# An Ig-like Domain and a Three-Helix Minibinder: A Case Study in Recognition

The target is a bacterial Ig-like domain-containing protein from an Elusimicrobiota bacterium.

Target sequence: MPKILEREQFNATQLSVDYPQQGERVISPQYTLRLSAPEGAKNVEVSIDQGDWRCCRQADGHWWYDWSGYDNGEHEIVARIETQEGGKISSEPHEFFVQL

Starting binder: SNSNRGLSEAEAVAELMRLFEEMARTLPPEVVEQFERQFEARAAPGSPREAAEQIMEEIYRYMRAAA

This is the structural model for those sequences.
Amino acid sequence: MPKILEREQFNATQLSVDYPQQGERVISPQYTLRLSAPEGAKNVEVSIDQGDWRCCRQADGHWWYDWSGYDNGEHEIVARIETQEGGKISSEPHEFFVQL
Amino acid sequence: SNSNRGLSEAEAVAELMRLFEEMARTLPPEVVEQFERQFEARAAPGSPREAAEQIMEEIYRYMRAAA
């Protein structure tokens, strides 16, 4: 069994924005984001609408951010985590809508 | 706090489940799923009663805006 296949399955696909789902329409004035990150991650951050990076909290095997104070319309989220080499890995932009 | 004087944790969660059932009859499934996921996200850190109360308030706000 090639080691590369095992490594790629655990590393490349483990950082994601789970909630909101891609294209979801957020309908509340408060929304707790959920993110998944590699096992052992210590710092998961989100940038909302290309804003400042904000730290997420870890609980129950996931990472969370309590989001509020937003307006109607399109929004995007990018997640990132620091690699062991000191670089950063970012998720794809995660687009969704708010309709309050 | 003493805001739970009429409702236990089980009573608050049961009332929320009843609201989810009512919503499922009249609203798109994705709306109900969003509130369900938000309840689970907020209940996990500590207080299902508090999470249920928050989500019920947000459901009522949503339903008033849709009326």
């Amino acid at each position: 069994m090639p080691k590369i296949l095992e490594r790629e399955q655990f590393n490349a696909t483990q950082l994601s924005v789970d909630y909101p789902q891609q294209g979801e329409r957020v309908i509340s004035p408060q929304y707790t984001l959920r993110l998944s990150a590699p096992e052992g991650a210590k710092n998961v951050e989100v940038s909302i609408d290309q804003g400042d990076w904000r730290c997420c909290r870890q609980a129950d095997g996931h990472w969370w951010y309590d989001w509020s104070g937003y307006d109607n319309g399109e929004h995007e989220i990018v997640a990132r985590i620091e690699t062991q080499e000191g670089g950063k890995i970012s998720s794809e932009p995660h687009e969704f809508f708010v309709q309050l | 706090s003493n805001s739970n004087r009429g409702l236990s944790e089980a009573e608050a969660v049961a009332e929320l489940m009843r609201l989810f059932e009512e919503m499922a009859r009249t609203l798109p499934p994705e709306v109900v799923e969003q509130f369900e996921r938000q309840f689970e996200a907020r209940a996990a850190p500590g207080s299902p009663r508090e999470a249920a109360e928050q989500i019920m308030e947000e459901i009522y706000r949503y339903m008033r805006a849709a009326a």

Every structure and binding outcome described here was computed, not measured, and any of them may be mistaken.

## Helix 2 and helix 3 at I27, S28 and the neighboring strand

Trial 1 combined three replacements in the binder: V31->S and F35->I on helix 2, and E58->Q on helix 3. V31 and F35 both rested against the target's I27, while E58 hydrogen-bonded to the target's S28. The trio scored far below the starting design, which stayed the best design so far. The model gave no dependable placement for the variant, so its new contacts cannot be read. One plausible contributor is serine, which is smaller and more polar than valine and so a poorer match for I27.

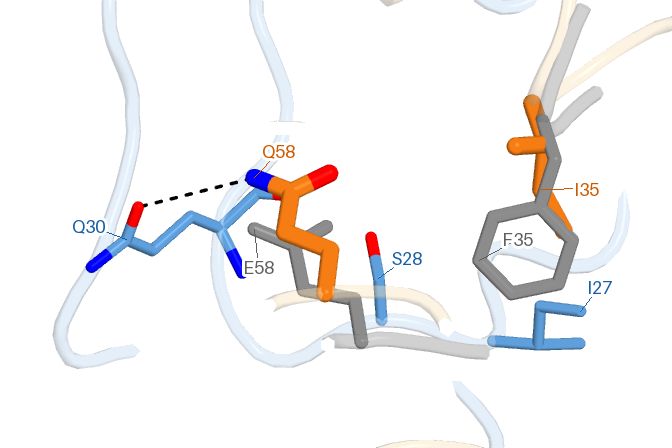
Binder replacements F35->I and E58->Q near target residues I27, S28 and Q30, with old side chains gray, new ones orange and the target blue. Dashes in these pictures mark polar contacts in a single prediction; the discussion ignores those that don't recur across predictions.

Trial 2 moved along helix 2 with Q38->Y and R42->S. Q38 lay against the target's Y31 and T32 and its side chain hydrogen-bonded to the backbone of T32; R42 only grazed Q30 and T32. The pair scored far below the best design so far and was dropped. Again the predicted pose was too uncertain to show what replaced those contacts. Tyrosine is bulkier than glutamine and lacks its amide, which may have cost the bond to T32.

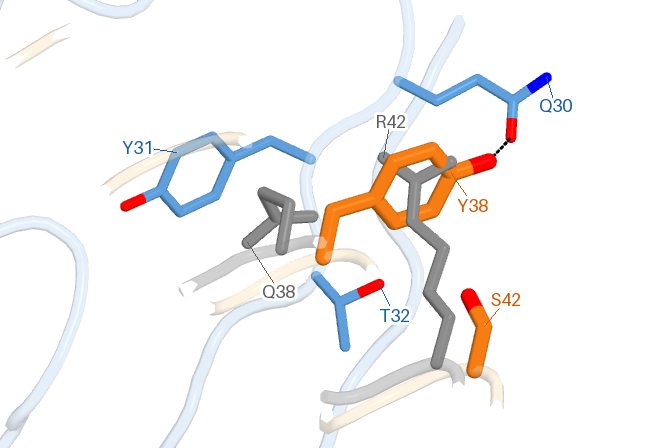
Binder replacements Q38->Y and R42->S beside target residues Q30, Y31 and T32.

Trial 3 joined R42->Q and A44->K on helix 2 with E58->R on helix 3. In the best design so far, R42 brushed Q30 and T32, A44 came lightly against the target's D60, and E58 held its hydrogen bond to S28. This variant also scored far below, and the start was retained. No trustworthy arrangement emerged. At position 58 the charge was reversed and the side chain lengthened, a change that may have disturbed the S28 contact, though the other two replacements cannot be cleared.

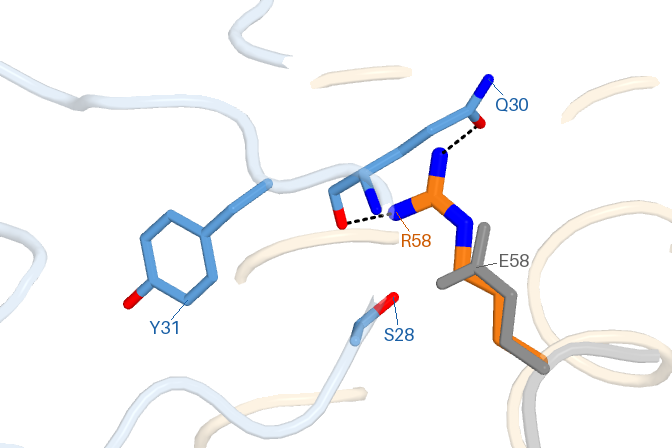
Binder replacement E58->R near target residues S28, Q30 and Y31.

## Helix 2 across the strands, from Y19 to W64

Trial 4 brought together A41->Y, R42->L and R61->M. The small A41 sat against the target's T32 and W64, R42 made its slight contact with Q30 and T32, and R61, on helix 3, lay against P29. The predicted result was far below the best design so far, which remained unchanged. The model could not place the variant with confidence. Tyrosine is much larger than alanine, so crowding beside T32 and W64 is a reasonable suspicion.

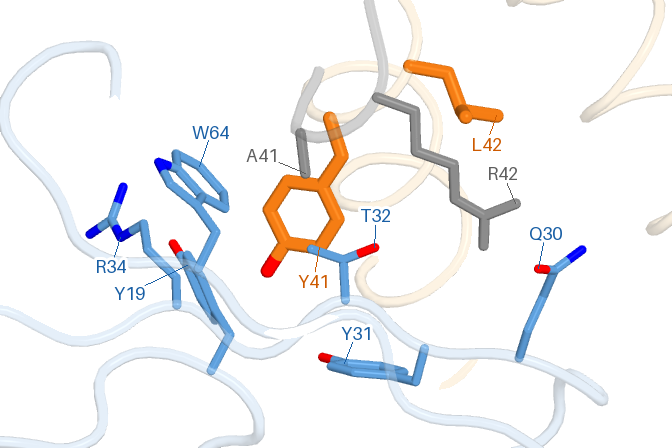
Binder replacements A41->Y and R42->L facing target residues Y19, Q30, Y31, T32, R34 and W64.

Trial 5 tested Q34->E, R37->L and A41->M together. Q34 was richly engaged: it hydrogen-bonded to the target's E24 and to the backbone of R25 and I27, and it lay against I27 and Y31. R37 rested on Y19 and formed a salt bridge with E24, while A41 touched T32 and W64. The variant scored far below, so none of its changes were kept. Its contacts were left unresolved. Charge offers a likely reason: one replacement put an acid near the acidic E24, and another removed the arginine that had paired with it.

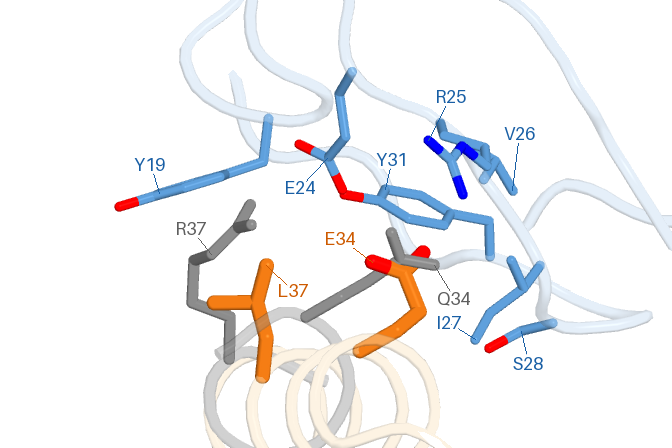
Binder replacements Q34->E and R37->L around target residues Y19, E24, R25, V26, I27, S28 and Y31.

Trial 6 carried Q38->R, A41->N and R42->Y. These positions had supplied, in turn, the contacts with Y31 and T32, the contact with T32 and W64, and the glancing touch on Q30 and T32. Together the replacements scored far below the best design so far, and the starting design was kept once more. The model offered no reliable view of the new side chains. Asparagine is larger and more polar than alanine, which may have suited the space beside W64 poorly.

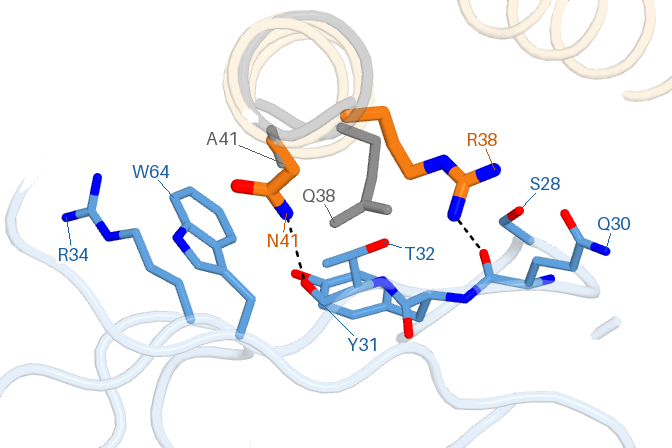
Binder replacements Q38->R and A41->N near target residues S28, Q30, Y31, T32, R34 and W64.

## The loop from I27 to P29

Trial 7 returned to the I27 contacts with V31->L and F35->H, and added R61->M on helix 3. V31 and F35 both lay against I27, and R61 covered P29. The variant scored below the best design so far, though not by the wide margin of the earlier trials, and it was not adopted. This time the contacts could be read. L31 and H35 still met I27, and H35 gained a hydrogen bond to S28, but M61 no longer held a stable contact with the target. Losing the P29 contact may have outweighed the added bond, although the trial does not separate the three changes.

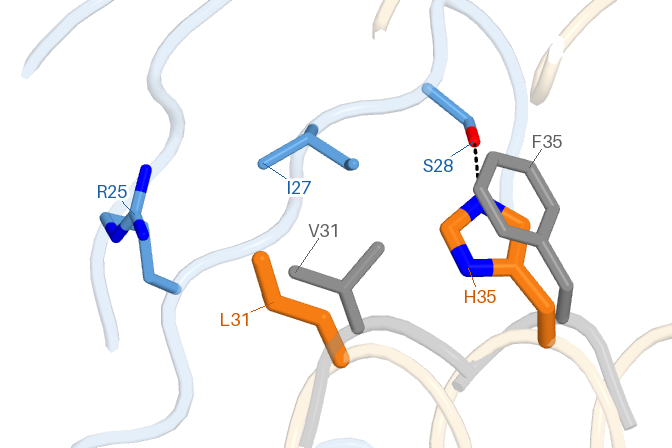
Binder replacements V31->L and F35->H at target residues R25, I27 and S28.

## Helix 3 near L100, and the edges of helix 2

Trial 8 placed two arginines near the end of helix 3, M63->R and A65->R. Neither original residue had a lasting contact with the target. The variant scored above the starting design, and both arginines were carried forward in the new best design so far. R65 now came lightly against the target's L100, while R63 still made no lasting contact. So slight a touch does not really explain the predicted gain.

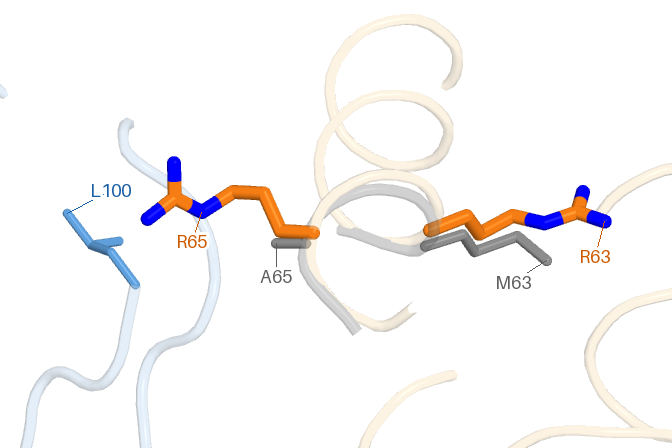
Binder replacements M63->R and A65->R near target residue L100.

Trial 9 made E30->D and P45->A on helix 2 and E58->D on helix 3. E30 had no settled contact, P45 skimmed the target's R57 and A59, and E58 now hydrogen-bonded to both S28 and Q30. The trio scored below the best design so far and was set aside. D30 came slightly against R25 and A45 touched much what P45 had, but D58 kept only a weak contact with S28 and Q30, and R61 lost its hold on P29. Aspartate has the same charge as glutamate on a shorter side chain, which may account for the weaker contact here.

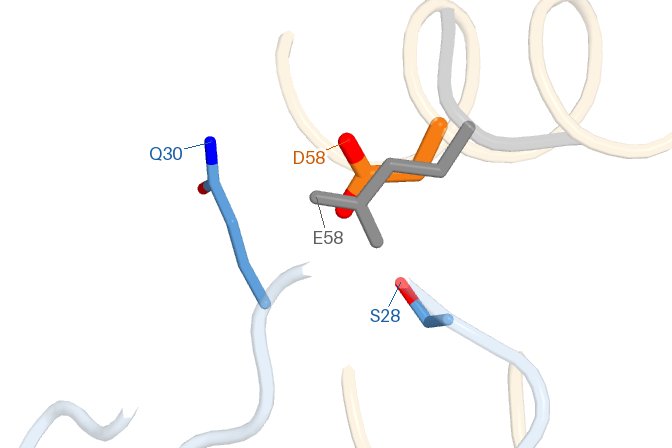
Binder replacement E58->D near target residues S28 and Q30.

Trial 10 combined V31->I, R42->Y and R65->Y. V31 rested on I27, R42 now hydrogen-bonded through its side chain to the backbone of Q30, and R65 grazed L100. The variant scored far below, leaving the two-arginine design in place. Its pose was not dependable. Both tyrosines removed a positive charge, and at position 42 a side chain that had been bonded to Q30; either loss could have contributed.

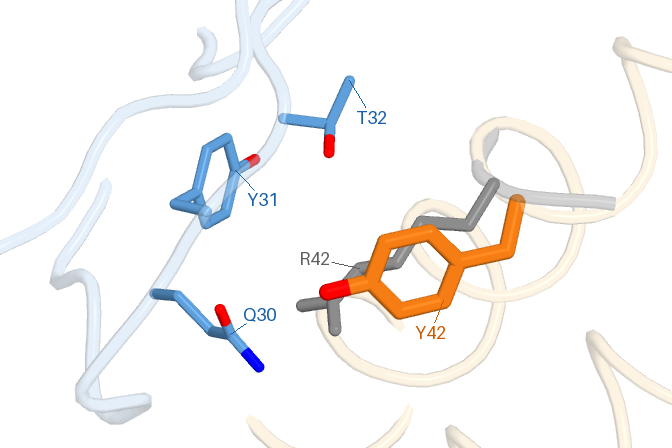
Binder replacement R42->Y near target residues Q30, Y31 and T32.

## The length of helix 2, from E24 to R57

Trial 11 changed V31->A, R37->K and A44->M. V31 lay on I27, R37 combined its contact with Y19 and its salt bridge to E24, and A44 now sat firmly against D60. The prediction fell far below the best design so far, and the changes were discarded. No new contact could be trusted. Lysine keeps the positive charge of arginine, so loss of charge cannot be the explanation at position 37; the smaller alanine facing I27 or the larger methionine facing D60 may matter more.

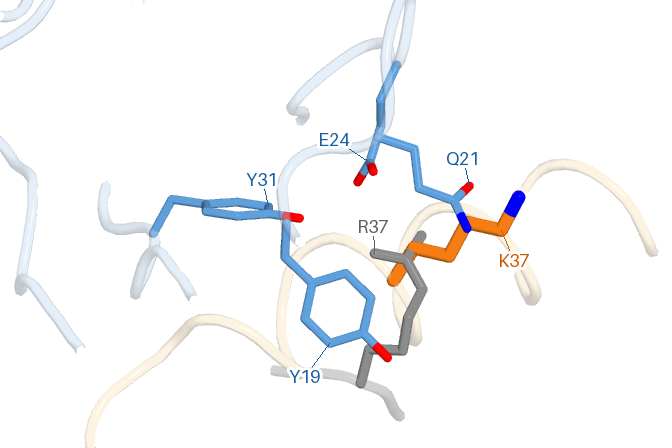
Binder replacement R37->K near target residues Y19, Q21, E24 and Y31, with the variant laid onto the earlier design's pose.

Trial 12 introduced Q38->N, A41->Q and P45->E. Q38 held Y31 and T32, including the bond to the backbone of T32, A41 lay against T32 and W64, and P45 skimmed R57 and A59. This combination also scored far below and was not carried forward. The model left its placement uncertain. Asparagine keeps glutamine's amide but is shorter, so it may have reached T32 less well.

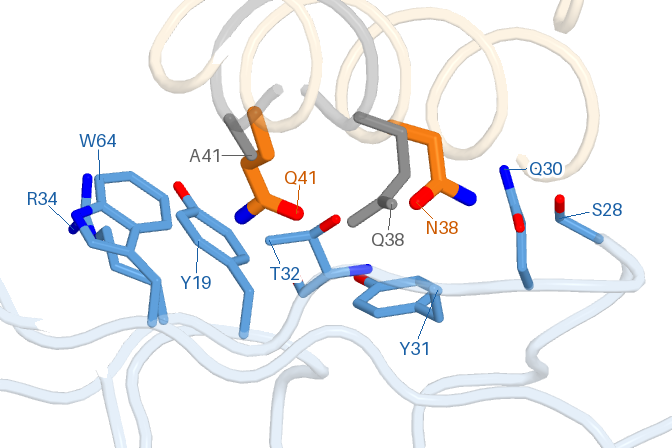
Binder replacements Q38->N and A41->Q near target residues Y19, S28, Q30, Y31, T32, R34 and W64.

## I27, S28 and L100 together

Trial 13 joined L27->Y, in the loop before helix 2, with F35->L and E58->D. L27 had no lasting contact with the target, F35 lay on I27, and E58 hydrogen-bonded to S28 and Q30. The variant scored above the best design so far and replaced it, so all three changes were carried forward. L35 kept the contact with I27, D58 both bonded to and rested against S28, and R42 now lay against Q30. Leucine is smaller than phenylalanine yet still nonpolar, which plausibly suits I27. The trial cannot say which replacement produced the gain.

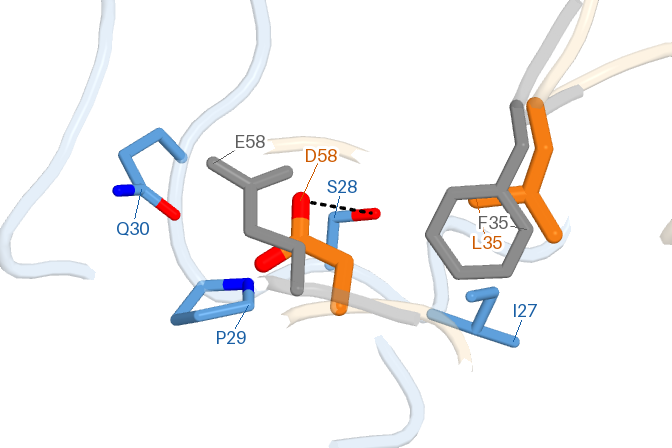
Binder replacements F35->L and E58->D near target residues I27, S28, P29 and Q30.

Trial 14 tried L35->Y, Y62->F and R65->W. L35 and Y62 both contacted I27, and R65 had come to rest on L100 while its side chain bonded to that residue's backbone. The result was far below the best design so far, which was retained. Nothing reliable could be read from the new pose. Tyrosine is larger and more polar than leucine, a possible mismatch with I27, while tryptophan gave up the charge of R65.

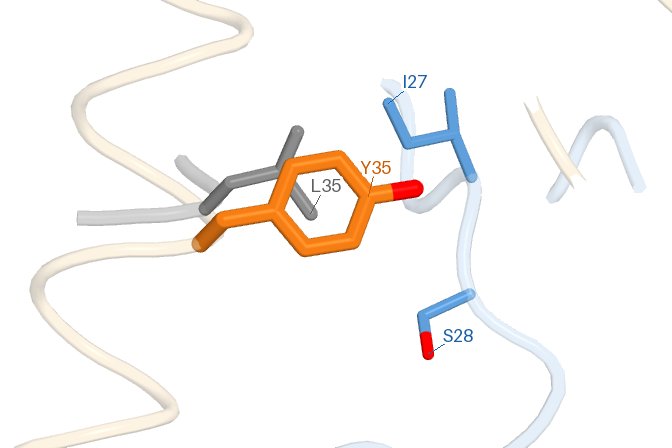
Binder replacement L35->Y near target residues I27 and S28.

Trial 15 used gentler substitutes at the same positions: L35->I, Y62->F and R65->K. The residues replaced made the same contacts with I27 and L100 as before. Even so, the variant scored far below, and the best design so far did not change. I35 and F62 still met I27, and K65 kept both its contact with L100 and the bond to its backbone. The one recorded loss was the hydrogen bond from D58 to S28, which hardly seems enough to explain so large a predicted drop.

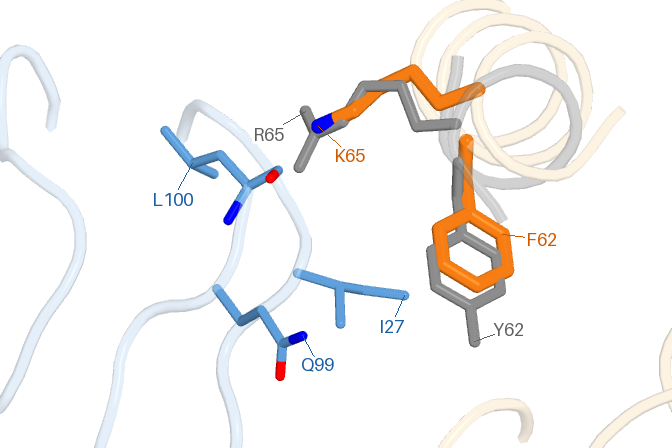
Binder replacements Y62->F and R65->K near target residues I27, Q99 and L100.

## Helix 2 against D60 and W64

Trial 16 combined A12->L on helix 1, P45->A on helix 2 and I55->T on helix 3. A12 and I55 had no lasting contact with the target, and P45 only skimmed R57. The variant scored above the best design so far and took its place, with all three replacements carried forward. The backbone of A45 now hydrogen-bonded to R57, and its side chain met W64; the neighboring A44 lay against D60 and W64. R42 lost its contact with the side of Q30. Alanine lacks proline's rigid ring, which may have let this stretch fit more closely, but the changes on the other helices may also have helped.

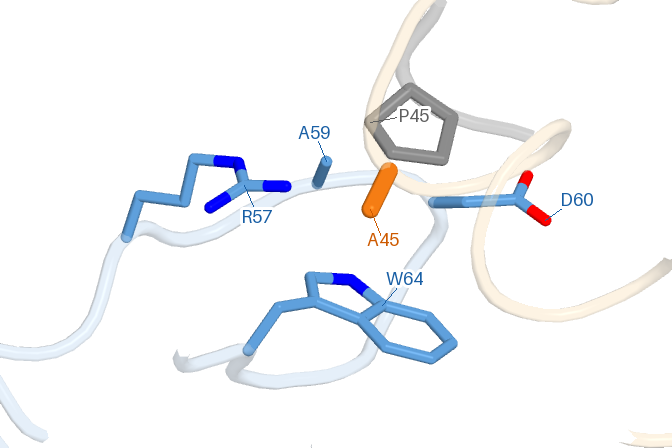
Binder replacement P45->A near target residues R57, A59, D60 and W64.

Trial 17 made R37->L, A41->Q and R61->L. R37 rested on Y19 and paired with E24, A41 lay against W64, and R61 covered P29. The variant scored far below, and the best design so far stood. L37 still touched Y19 but had no salt bridge; Q41 reached Y19 and W64 and bonded to the backbone of T32; L61 stayed on P29. Elsewhere, Q34 no longer rested on E24, and D58 lost its bond to S28. An uncharged leucine cannot pair with E24, a likely part of the cost that Q41's extra contacts did not offset.

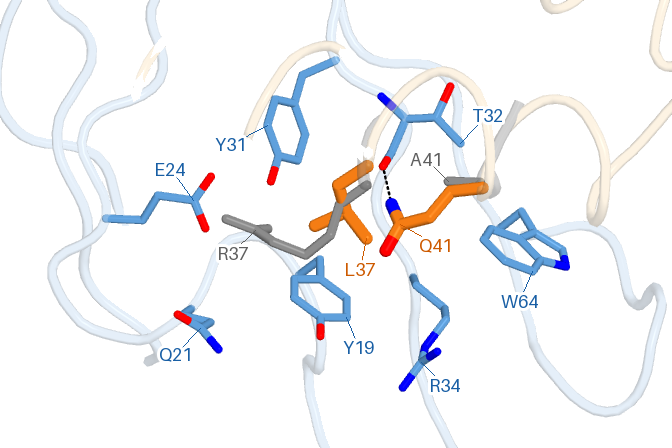
Binder replacements R37->L and A41->Q near target residues Y19, Q21, E24, Y31, T32, R34 and W64.

The overall best was the design from trial 16, predicted to be far better than the start. It carries A12->L, L27->Y, F35->L, P45->A, I55->T, E58->D, M63->R and A65->R.

Final binder: SNSNRGLSEAELVAELMRLFEEMARTYPPEVVEQLERQFEARAAAGSPREAAEQTMEDIYRYRRRAA

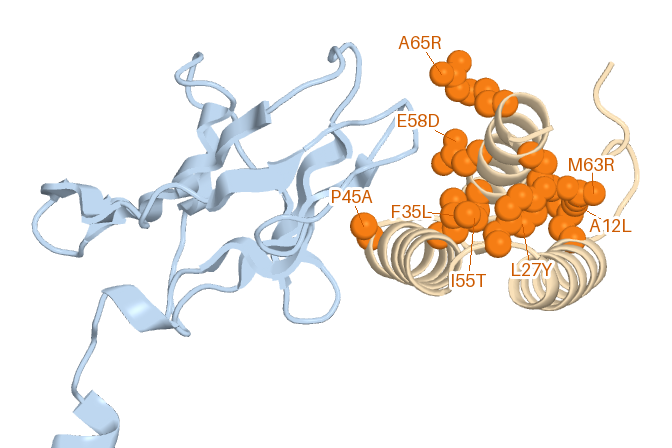
The whole final complex, with the target pale blue, the binder pale orange and the side chains that differ from the start shown as orange spheres.

## What this target wants from a binder

The predictions favor a helix 2 that changes character along its length. Near the target's I27 they favor modest nonpolar side chains: valine at 31, where no substitute helped, and leucine at 35. Beside E24 they favor Q34 and R37, which together supply hydrogen bonds and a positive charge. Q38 serves Y31 and the backbone of T32, and R42 serves the backbone of Q30; no substitute at either position was favored.

Toward W64 and D60, small residues look best. Every larger side chain tried at 41 or 44 came with a large predicted drop, though always alongside other changes. Alanine at 45 accompanied a loss in one trial and a gain in another, so its value seems to depend on its surroundings.

On helix 3, an acid at 58 suits S28. Aspartate, too, appeared in both a weaker and a stronger design, whereas glutamine and arginine appeared only in much weaker ones. The predictions also favor keeping R61 over P29, Y62 against I27 and R65 at L100.

What they advise against is bulk near W64, losing the positive charge opposite E24, and assuming that a preserved contact means a preserved design. Because the replacements were always tried in groups, each of these preferences is a lead to test singly, not a settled rule.